# Fitting a nanobody to the poly-beta-hydroxybutyrate-responsive repressor

The site considered here, on the poly-beta-hydroxybutyrate-responsive repressor from Bacillales, is a mostly helical surface where leucines and tyrosines lie among acidic and basic side chains. The chemical problem is to cover nonpolar surface without stranding nearby charges away from water. Every structure and effect on binding described below came from computation rather than experiment.

Target sequence: MERGLLGKAPKNFLLPYILLILREVPVHGYELVQKLAVFGFQDVDRGNVYRILRQLEKDHYVQSEWNTETAGPAKRLYSLTDAGEAYLRLYAAELERYQSMLDQFFRTYSSILNLYNPFLGVSGGPLTDPANSTKTGRSHHDPGHPESKET

Starting nanobody: QVQLQESGGGLVQAGGSLRLSCTTSGRTSSIYLLSWFRQAPGEEREFVGAIEVSSRITDYADSVKGRFTISRDNAKNTFYLQMNSLKTEDTAVYYCAAPLQLQMAGEEGKTYWGQGTQVTVSS

Structure prediction before any mutation:
């Protein structure tokens, strides 16, 4: 299924999703890139994800351990610190405020439309034409006697 | 180009209180999160708490929850860490820090740090 232009995950959500994934379970860097793709970050530059991880670790939001249990080169396993968990919670609160702002925007916009278009405020009543203003059937016709179609 | 400077550190007896300040300057409109960290000698830097600037929602490490409070002075670009019921294990250098990247693509992960202020809690 092809995505439309609006189906692309916004790049400014990359950081909170990195924190979210690391809170759930410790992961290797390549696993993080794979999990981000599942959330719609298929366009993300892998080098940028690793740069973000390194910066988060430098700033004490993320920690890592070397996993040397199996054959092959040792790989780093990343997880959140207490500061990283706080960062995630505060970021989630900011995203909730953004969601509330959008909800309020659309409620206000809908109210404006209802003020200027009474058909939206009543029931989406049909367009009337002169021939249909006298009776029923279908919905409203309603002349000198409109009816809720109970008649 | 954000500068952070802590002040208000000092010597206090266990059970006492102290208020630290973090004065911000430069492009302070880019500060969306302000965090406090601390570091005792020979230990790693430890998270203390944070405030989200616009909502004023706060979060704290378990070791300080209920004793420490973060707030902001709207008129002065100053953030405070109020520390009550201090214990000797609270002795550390305290730092404020501000990541810039909550909402700016391409500069993610950069954090500005203050120089630190010493807090010493005597028994």
């Amino acid at each position: 299924m092809e995505r439309g232009l609006l189906g692309k995950a916004p790049k400014n959500f990359l950081l909170p999703y990195i924190l979210l994934i690391l809170r759930e379970v410790p992961v290797h860097g390549y696993e993080l890139v794979q999990k981000l793709a599942v959330f719609g970050f298929q366009d993300v530059d892998r080098g940028n994800v690793y740069r973000i991880l390194r910066q988060l670790e430098k700033d004490h939001y993320v920690q890592s351990e070397w996993n040397t249990e199996t054959a092959g080169p040792a790989k780093r396993l990343y997880s959140l610190t207490d500061a990283g968990e706080a960062y995630l919670r505060l970021y989630a609160a900011e995203l909730e405020r953004y969601q509330s702002m959008l909800d309020q925007f659309f409620r206000t916009y809908s109210s404006i439309l209802n003020l200027y278009n009474p058909f939206l405020g009543v029931s989406g009543g049909p367009l009337t034409d002169p021939a249909n203003s006298t009776k029923t059937g279908r919905s409203h016709h309603d002349p000198g006697h409109p009816e809720s179609k109970e008649t | 180009q954000v500068q952070l400077q802590e002040s208000g550190g000092g010597l206090v007896q266990a059970g006492g209180s102290l208020r630290l300040s973090c004065t911000t300057s430069g492009r302070t409109s880019s500060i969306y999160l302000l965090s406090w960290f601390r570091q005792a000698p020979g230990e790693e830097r430890e998270f203390v708490g944070a405030i989200e600037v616009s909502s004023r929602i706060t979060d704290y490490a378990d070791s300080v929850k209920g004793r420490f409070t973060i707030s902001r002075d709207n008129a002065k670009n100053t953030f405070y860490l109020q520390m009550n019921s201090l214990k000797t294990e609270d002795t550390a250098v305290y730092y404020c820090a501000a990541p810039l990247q909550l909402q700016m693509a391409g500069e993610e992960g950069k954090t500005y740090w203050g120089q630190g202020t010493q807090v010493t809690v005597s028994s």

Residues are numbered sequentially along each chain, not by an antibody scheme. Each trial was made from, and compared with, the best design so far, called the reference.

## 1. Y32F

With Y32F in CDR1, predicted affinity was much higher, and this design became the reference. The starting nanobody could not be placed reliably, whereas Phe32 now rested against target Tyr87, Tyr91 and Glu94. Only a hydroxyl was removed, suggesting that this patch preferred a nonpolar ring.

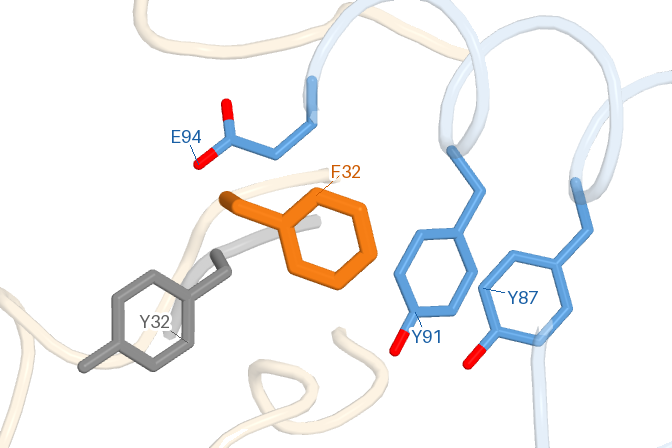
Y32F, with the old side chain in gray, the new one in orange, and target Tyr87, Tyr91 and Glu94 in blue. Only one of the repeated predictions is pictured each time, with dashes for its possible hydrogen bonds; the discussion ignores those that don't recur across predictions.

## 2. L100V and G109F

The CDR3 replacements L100V and G109F left computed binding about level and were not kept. Val100 lost a glancing contact with target Tyr87, while Phe109 lay against target Leu15, Gln55, Leu56, Tyr61 and Tyr87. Binder Trp113 lost its hydrogen bond to target Asp59, perhaps offsetting the added packing.

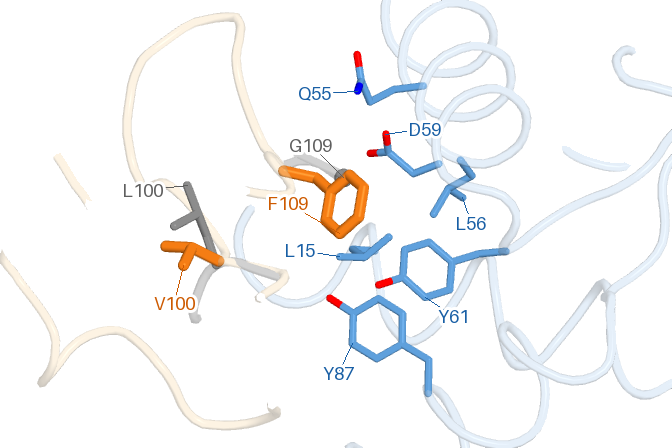
G109F and L100V with target Leu15, Gln55, Leu56, Asp59, Tyr61 and Tyr87.

## 3. I51Y and K110D

Combining I51Y in CDR2 with K110D in CDR3 was computed to be highly unfavorable. Ile51 had grazed target Leu90, and Lys110 target Gln55 and Asp59. The variant had no dependable placement, so repulsion between aspartates or crowding by the tyrosine remained guesses.

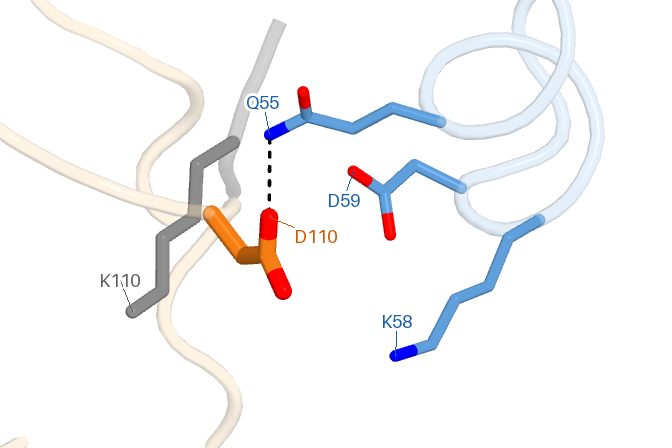
K110D with target Gln55, Lys58 and Asp59.

## 4. I57W and L102H

The modelled interaction got weaker with I57W in CDR2 and L102H in CDR3. Trp57 lost isoleucine's contact with target Leu90. His102 still met target Asn12 but gave up both packing and a backbone hydrogen bond with target Tyr91. Either aliphatic residue may have fitted better than its aromatic replacement.

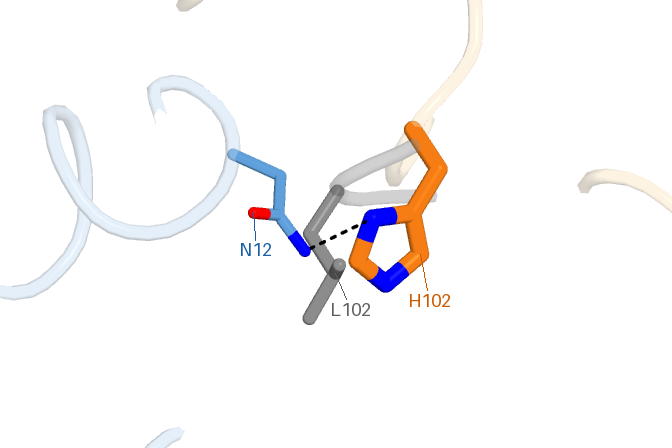
L102H beside target Asn12, with the old binder laid onto the new pose.

## 5. E52L and P99L

Computed binding went up with E52L in CDR2 and P99L in CDR3, and both were carried forward. Position 52 stayed against target Leu90, and position 99 against target Tyr87. Removing binder Glu52 plausibly relieved repulsion from target Glu94, which gained a hydrogen bond from binder Ser54, although the two replacements were not tested separately.

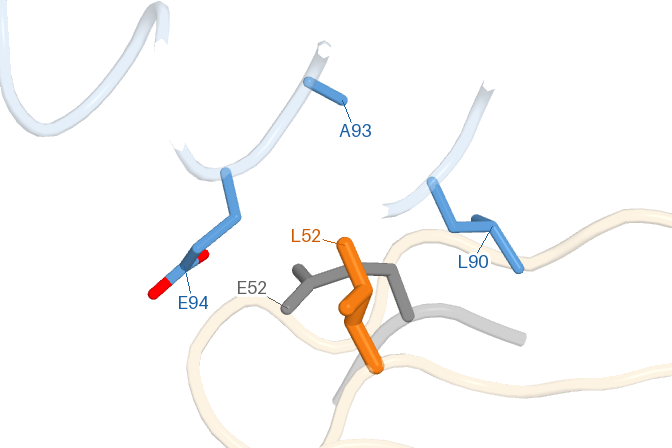
E52L with target Leu90, Ala93 and Glu94.

## 6. L52A and T111Q

L52A in CDR2 with T111Q in CDR3 made the modelled interaction stronger, giving a new reference. Ala52 no longer reached target Leu90, but binder Phe32 and Ile57 now did. Gln111 stayed against target Asp59, trading threonine's backbone hydrogen bond there for packing and a hydrogen bond with target Tyr61. Either the longer amide or the rearrangement around Leu90 could have helped.

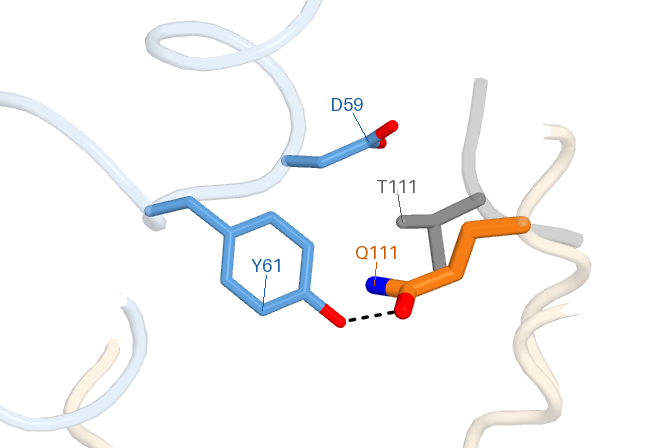
T111Q with target Asp59 and Tyr61.

## 7. F32R and S54R

Predicted affinity was far lower after F32R in CDR1 and S54R in CDR2. Phe32 had covered target Tyr87, Leu90 and Tyr91, but Arg32 retained only Tyr91. Arg54 merely brushed target Glu94, forming no salt bridge. Placing a charge on the largely nonpolar patch was a likely cost.

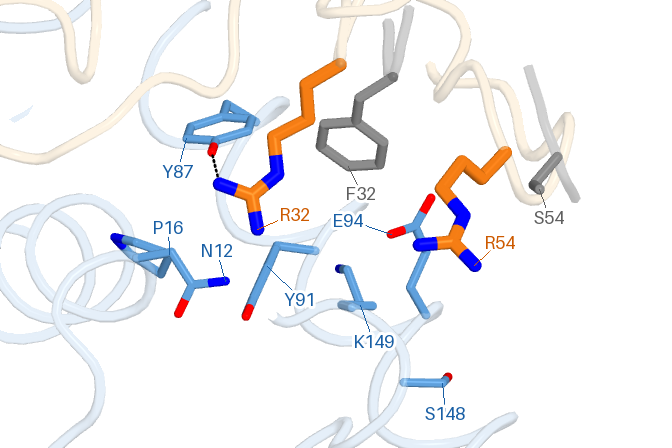
F32R and S54R with target residues including Asn12, Pro16, Tyr87, Tyr91 and Glu94.

## 8. F32Y

On its own, the CDR1 reversion F32Y was computed to be unfavorable. Tyr32 kept target Tyr87 and Tyr91, exchanged Leu90 for Glu94, and hydrogen-bonded to the Tyr91 backbone. A hydroxyl must shed water to enter an interface, and the new bond apparently did not repay that cost and the altered packing.

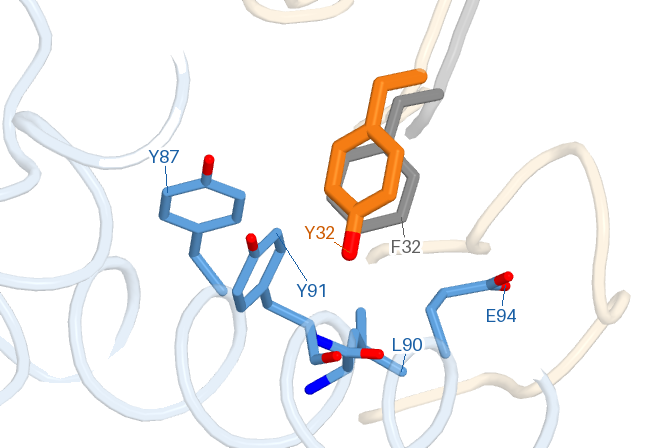
F32Y with target Tyr87, Leu90, Tyr91 and Glu94.

## 9. L33G and K110F

With L33G in CDR1 and K110F in CDR3, computed binding went down sharply. Glycine gave up leucine's contacts with target Tyr87 and Leu90. Phe110 reached target Leu15, Ile52, Gln55 and Leu56, where lysine had held no lasting contact. Binder Leu102 also left target Pro16, so the cost may have extended beyond the replaced residues.

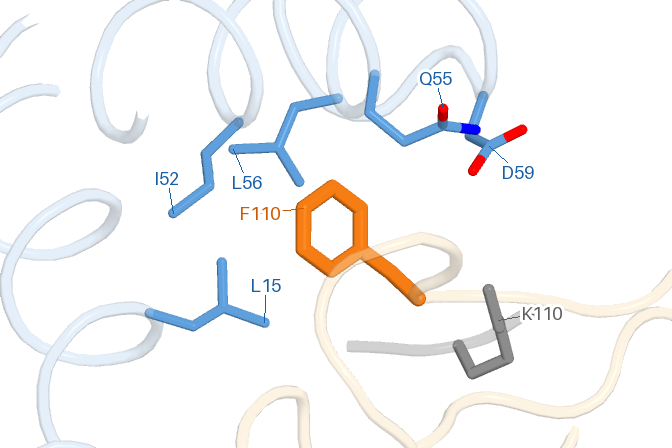
K110F with target Leu15, Ile52, Gln55, Leu56 and Asp59.

## 10. L33Y and Q111T

Pairing L33Y in CDR1 with Q111T in CDR3 made the modelled interaction much weaker. Tyr33 kept leucine's partners and added target Tyr61 and a hydrogen bond to the target Tyr87 backbone. Thr111 hydrogen-bonded to target Asp59 and Tyr61. However, binder Phe32, Ser55 and Leu102 lost target Leu90, Arg97 and Pro16, respectively, perhaps because the larger ring shifted the fit.

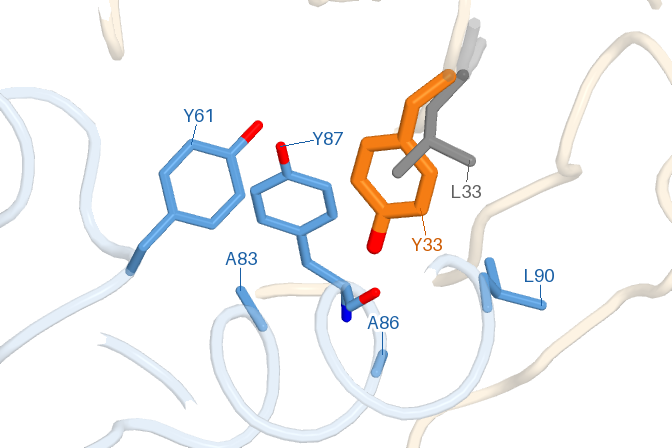
L33Y with target Tyr61, Ala83, Ala86, Tyr87 and Leu90.

## 11. Q101L and Q111T

The CDR3 pair Q101L and Q111T gave lower predicted affinity. Neither residue at position 101 engaged the target steadily, so the added hydrophobicity found no partner. The shorter Thr111 held target Asp59 but lost Tyr61, and binder Phe32 slipped off target Leu90. Either loss may have contributed.

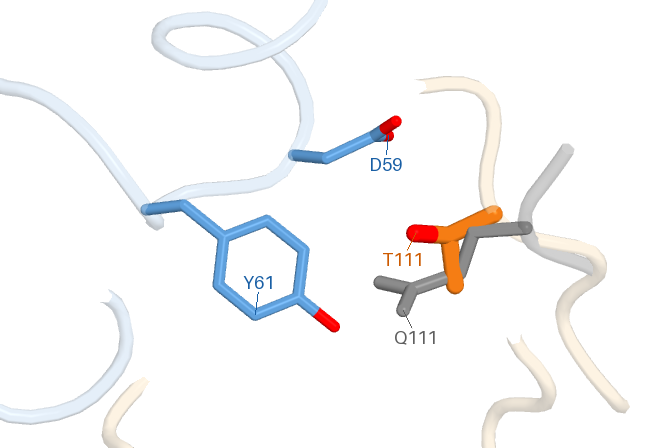
Q111T with target Asp59 and Tyr61.

## 12. L33G and Q111T

Predicted affinity was essentially unchanged by L33G in CDR1 with Q111T in CDR3, and the reference stayed. Gly33 lost target Tyr87 and Leu90, while Thr111 hydrogen-bonded to target Asp59 instead of Tyr61. Binder Phe37 and Leu99 picked up Tyr61, possibly compensating. Losing Leu33's packing was therefore an incomplete explanation for trial 9.

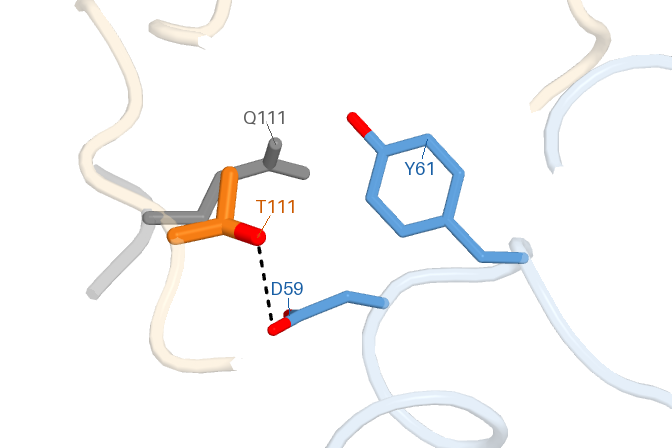
Q111T beside target Asp59 and Tyr61.

## 13. L33I and E107Q

Computed binding went down with L33I in CDR1 and E107Q in CDR3. Ile33 preserved the contacts with target Tyr87 and Leu90. Glu107 had lain against target Lys11 and Leu14 and hydrogen-bonded to Asn48, but Gln107 disengaged. A negative charge near the lysine may have helped position the loop, though isoleucine's branching could also have mattered.

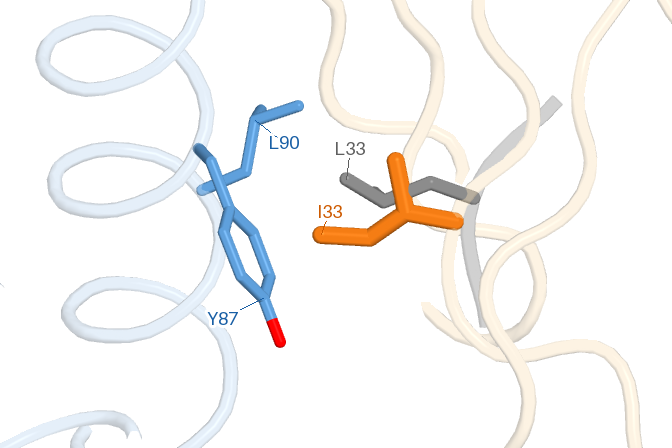
L33I with target Tyr87 and Leu90.

## 14. S54Y and L102Q

S54Y in CDR2 together with L102Q in CDR3 was computed to be unfavorable. Tyr54 turned faint contacts with target Glu94 and Arg97 into packing, adding a backbone hydrogen bond to Glu94. Leu102 had nestled among target Asn12, Leu15, Pro16 and Tyr91, whereas polar Gln102 only skimmed Leu15. That loss probably outweighed the gain.

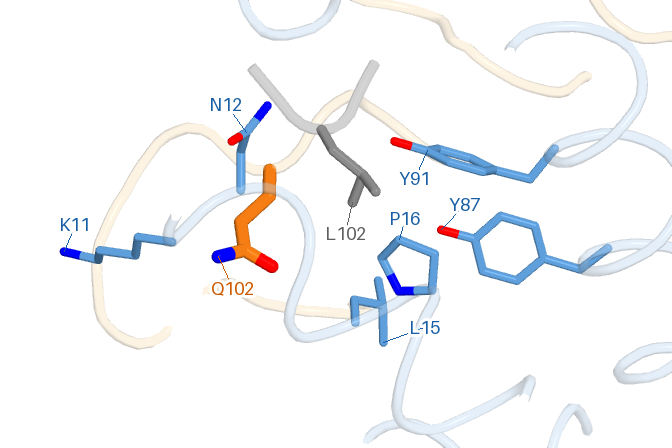
L102Q with target Lys11, Asn12, Leu15, Pro16, Tyr87 and Tyr91.

## 15. K110F

Alone, K110F in CDR3 left the modelled interaction about as strong as before and was not kept. The ring gave this previously unengaged position contacts with target Ile52 and Gln55, but binder Glu108 lost its salt bridge to target Arg51, perhaps an even trade. Together with trial 12, this suggested that the penalty in trial 9 arose from the combination.

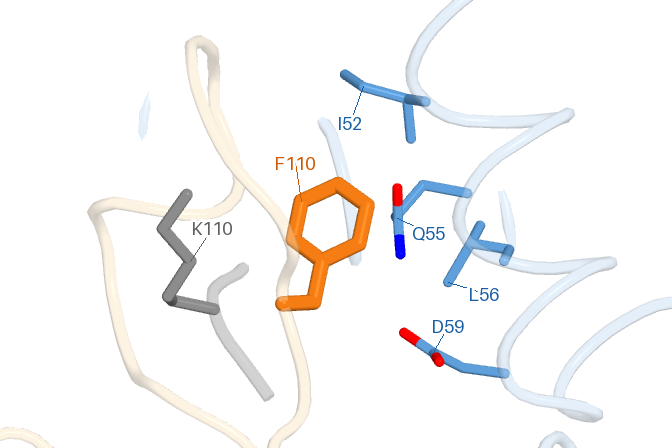
K110F with target Ile52, Gln55, Leu56 and Asp59.

## 16. L33Y and S54E

After L33Y in CDR1 and S54E in CDR2, predicted affinity was much lower. Tyr33 made the same extra contacts as in trial 10, and binder Phe32 again lost target Leu90. The salt bridge to target Arg51 also disappeared. Like serine, Glu54 scarcely reached target Glu94 and Arg97. Two large losses sharing Tyr33 cast suspicion on its bulk, without isolating it.

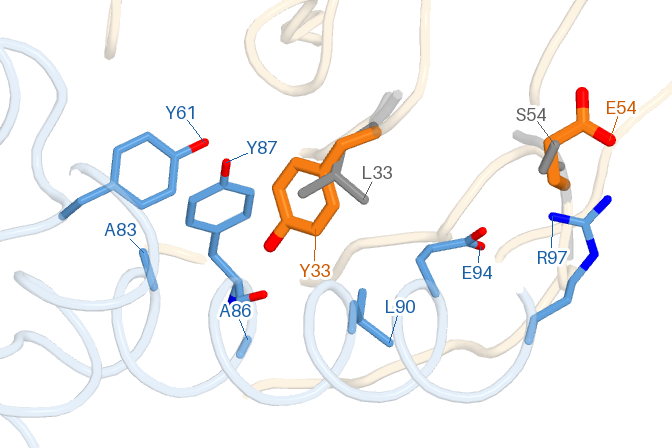
L33Y and S54E with target Tyr61, Ala83, Ala86, Tyr87, Leu90, Glu94 and Arg97.

## 17. A50I and L99I

Computed binding held roughly steady with A50I in CDR2 and L99I in CDR3, so neither was adopted. Ile50 pressed on target Leu90, which alanine had only grazed, and Ile99 added target Tyr61 while keeping Tyr87. Binder Phe32 lost both Tyr87 and Leu90, so packing appeared to be redistributed with little net benefit.

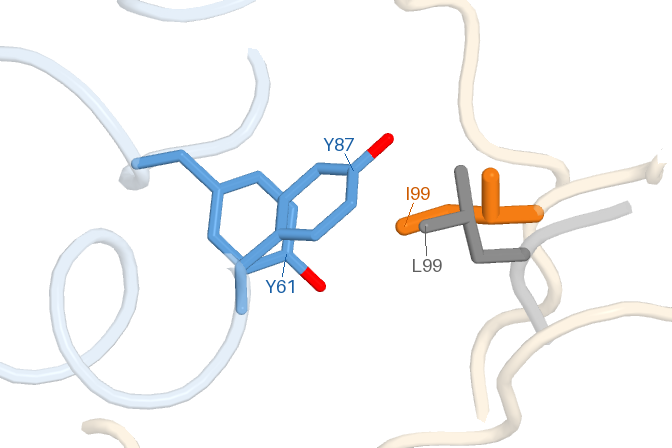
L99I with target Tyr61 and Tyr87.

## The resulting design

The best design came from trial 6 and differed from the start by Y32F, E52A, P99L and T111Q. Its predicted affinity was far higher than the starting nanobody's, and its interface was modelled with moderate confidence.

Final sequence: QVQLQESGGGLVQAGGSLRLSCTTSGRTSSIFLLSWFRQAPGEEREFVGAIAVSSRITDYADSVKGRFTISRDNAKNTFYLQMNSLKTEDTAVYYCAALLQLQMAGEEGKQYWGQGTQVTVSS

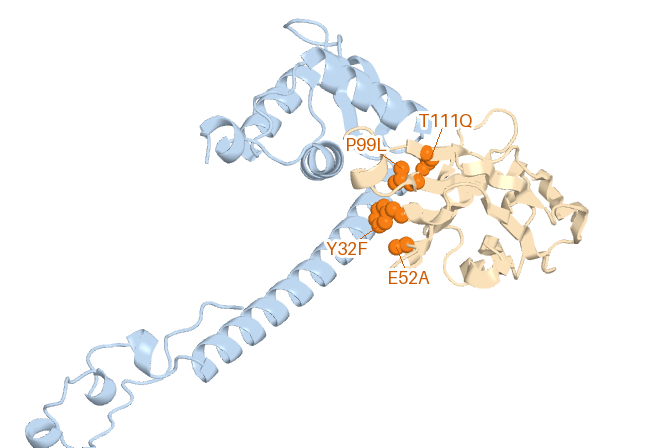
The whole final complex, with the target in pale blue, the binder in pale orange, and side chains that differ from the start as orange spheres.

## What this target wants from a binder

The predictions favored nonpolar coverage of target Tyr87, Leu90 and Tyr91, supplied by binder Phe32, Leu33, Ile57 and Leu99, with Leu102 extending to target Leu15 and Pro16. Phenylalanine at position 32 had the clearest support. Paired replacements pointed to aliphatic residues at 57 and 102 and an uncharged one at 52.

Around this core, the favored model had complementary polar partners. Binder Asp59 and Glu108 formed salt bridges with target Arg89 and Arg51, while binder Glu107, Gln111 and Trp113 hydrogen-bonded to target Asn48, Tyr61 and Asp59, respectively. Framework Phe37 and Phe47 covered target Ala83.

The predictions argued against tyrosine at binder position 32 and, less directly, against arginine there, tyrosine at 33, polar residues at 102 and an acid near target Glu94. Extra hydrophobic contacts at binder positions 50, 109 and 110 came with losses elsewhere and no computed gain, so each new contact is best weighed against what it displaces.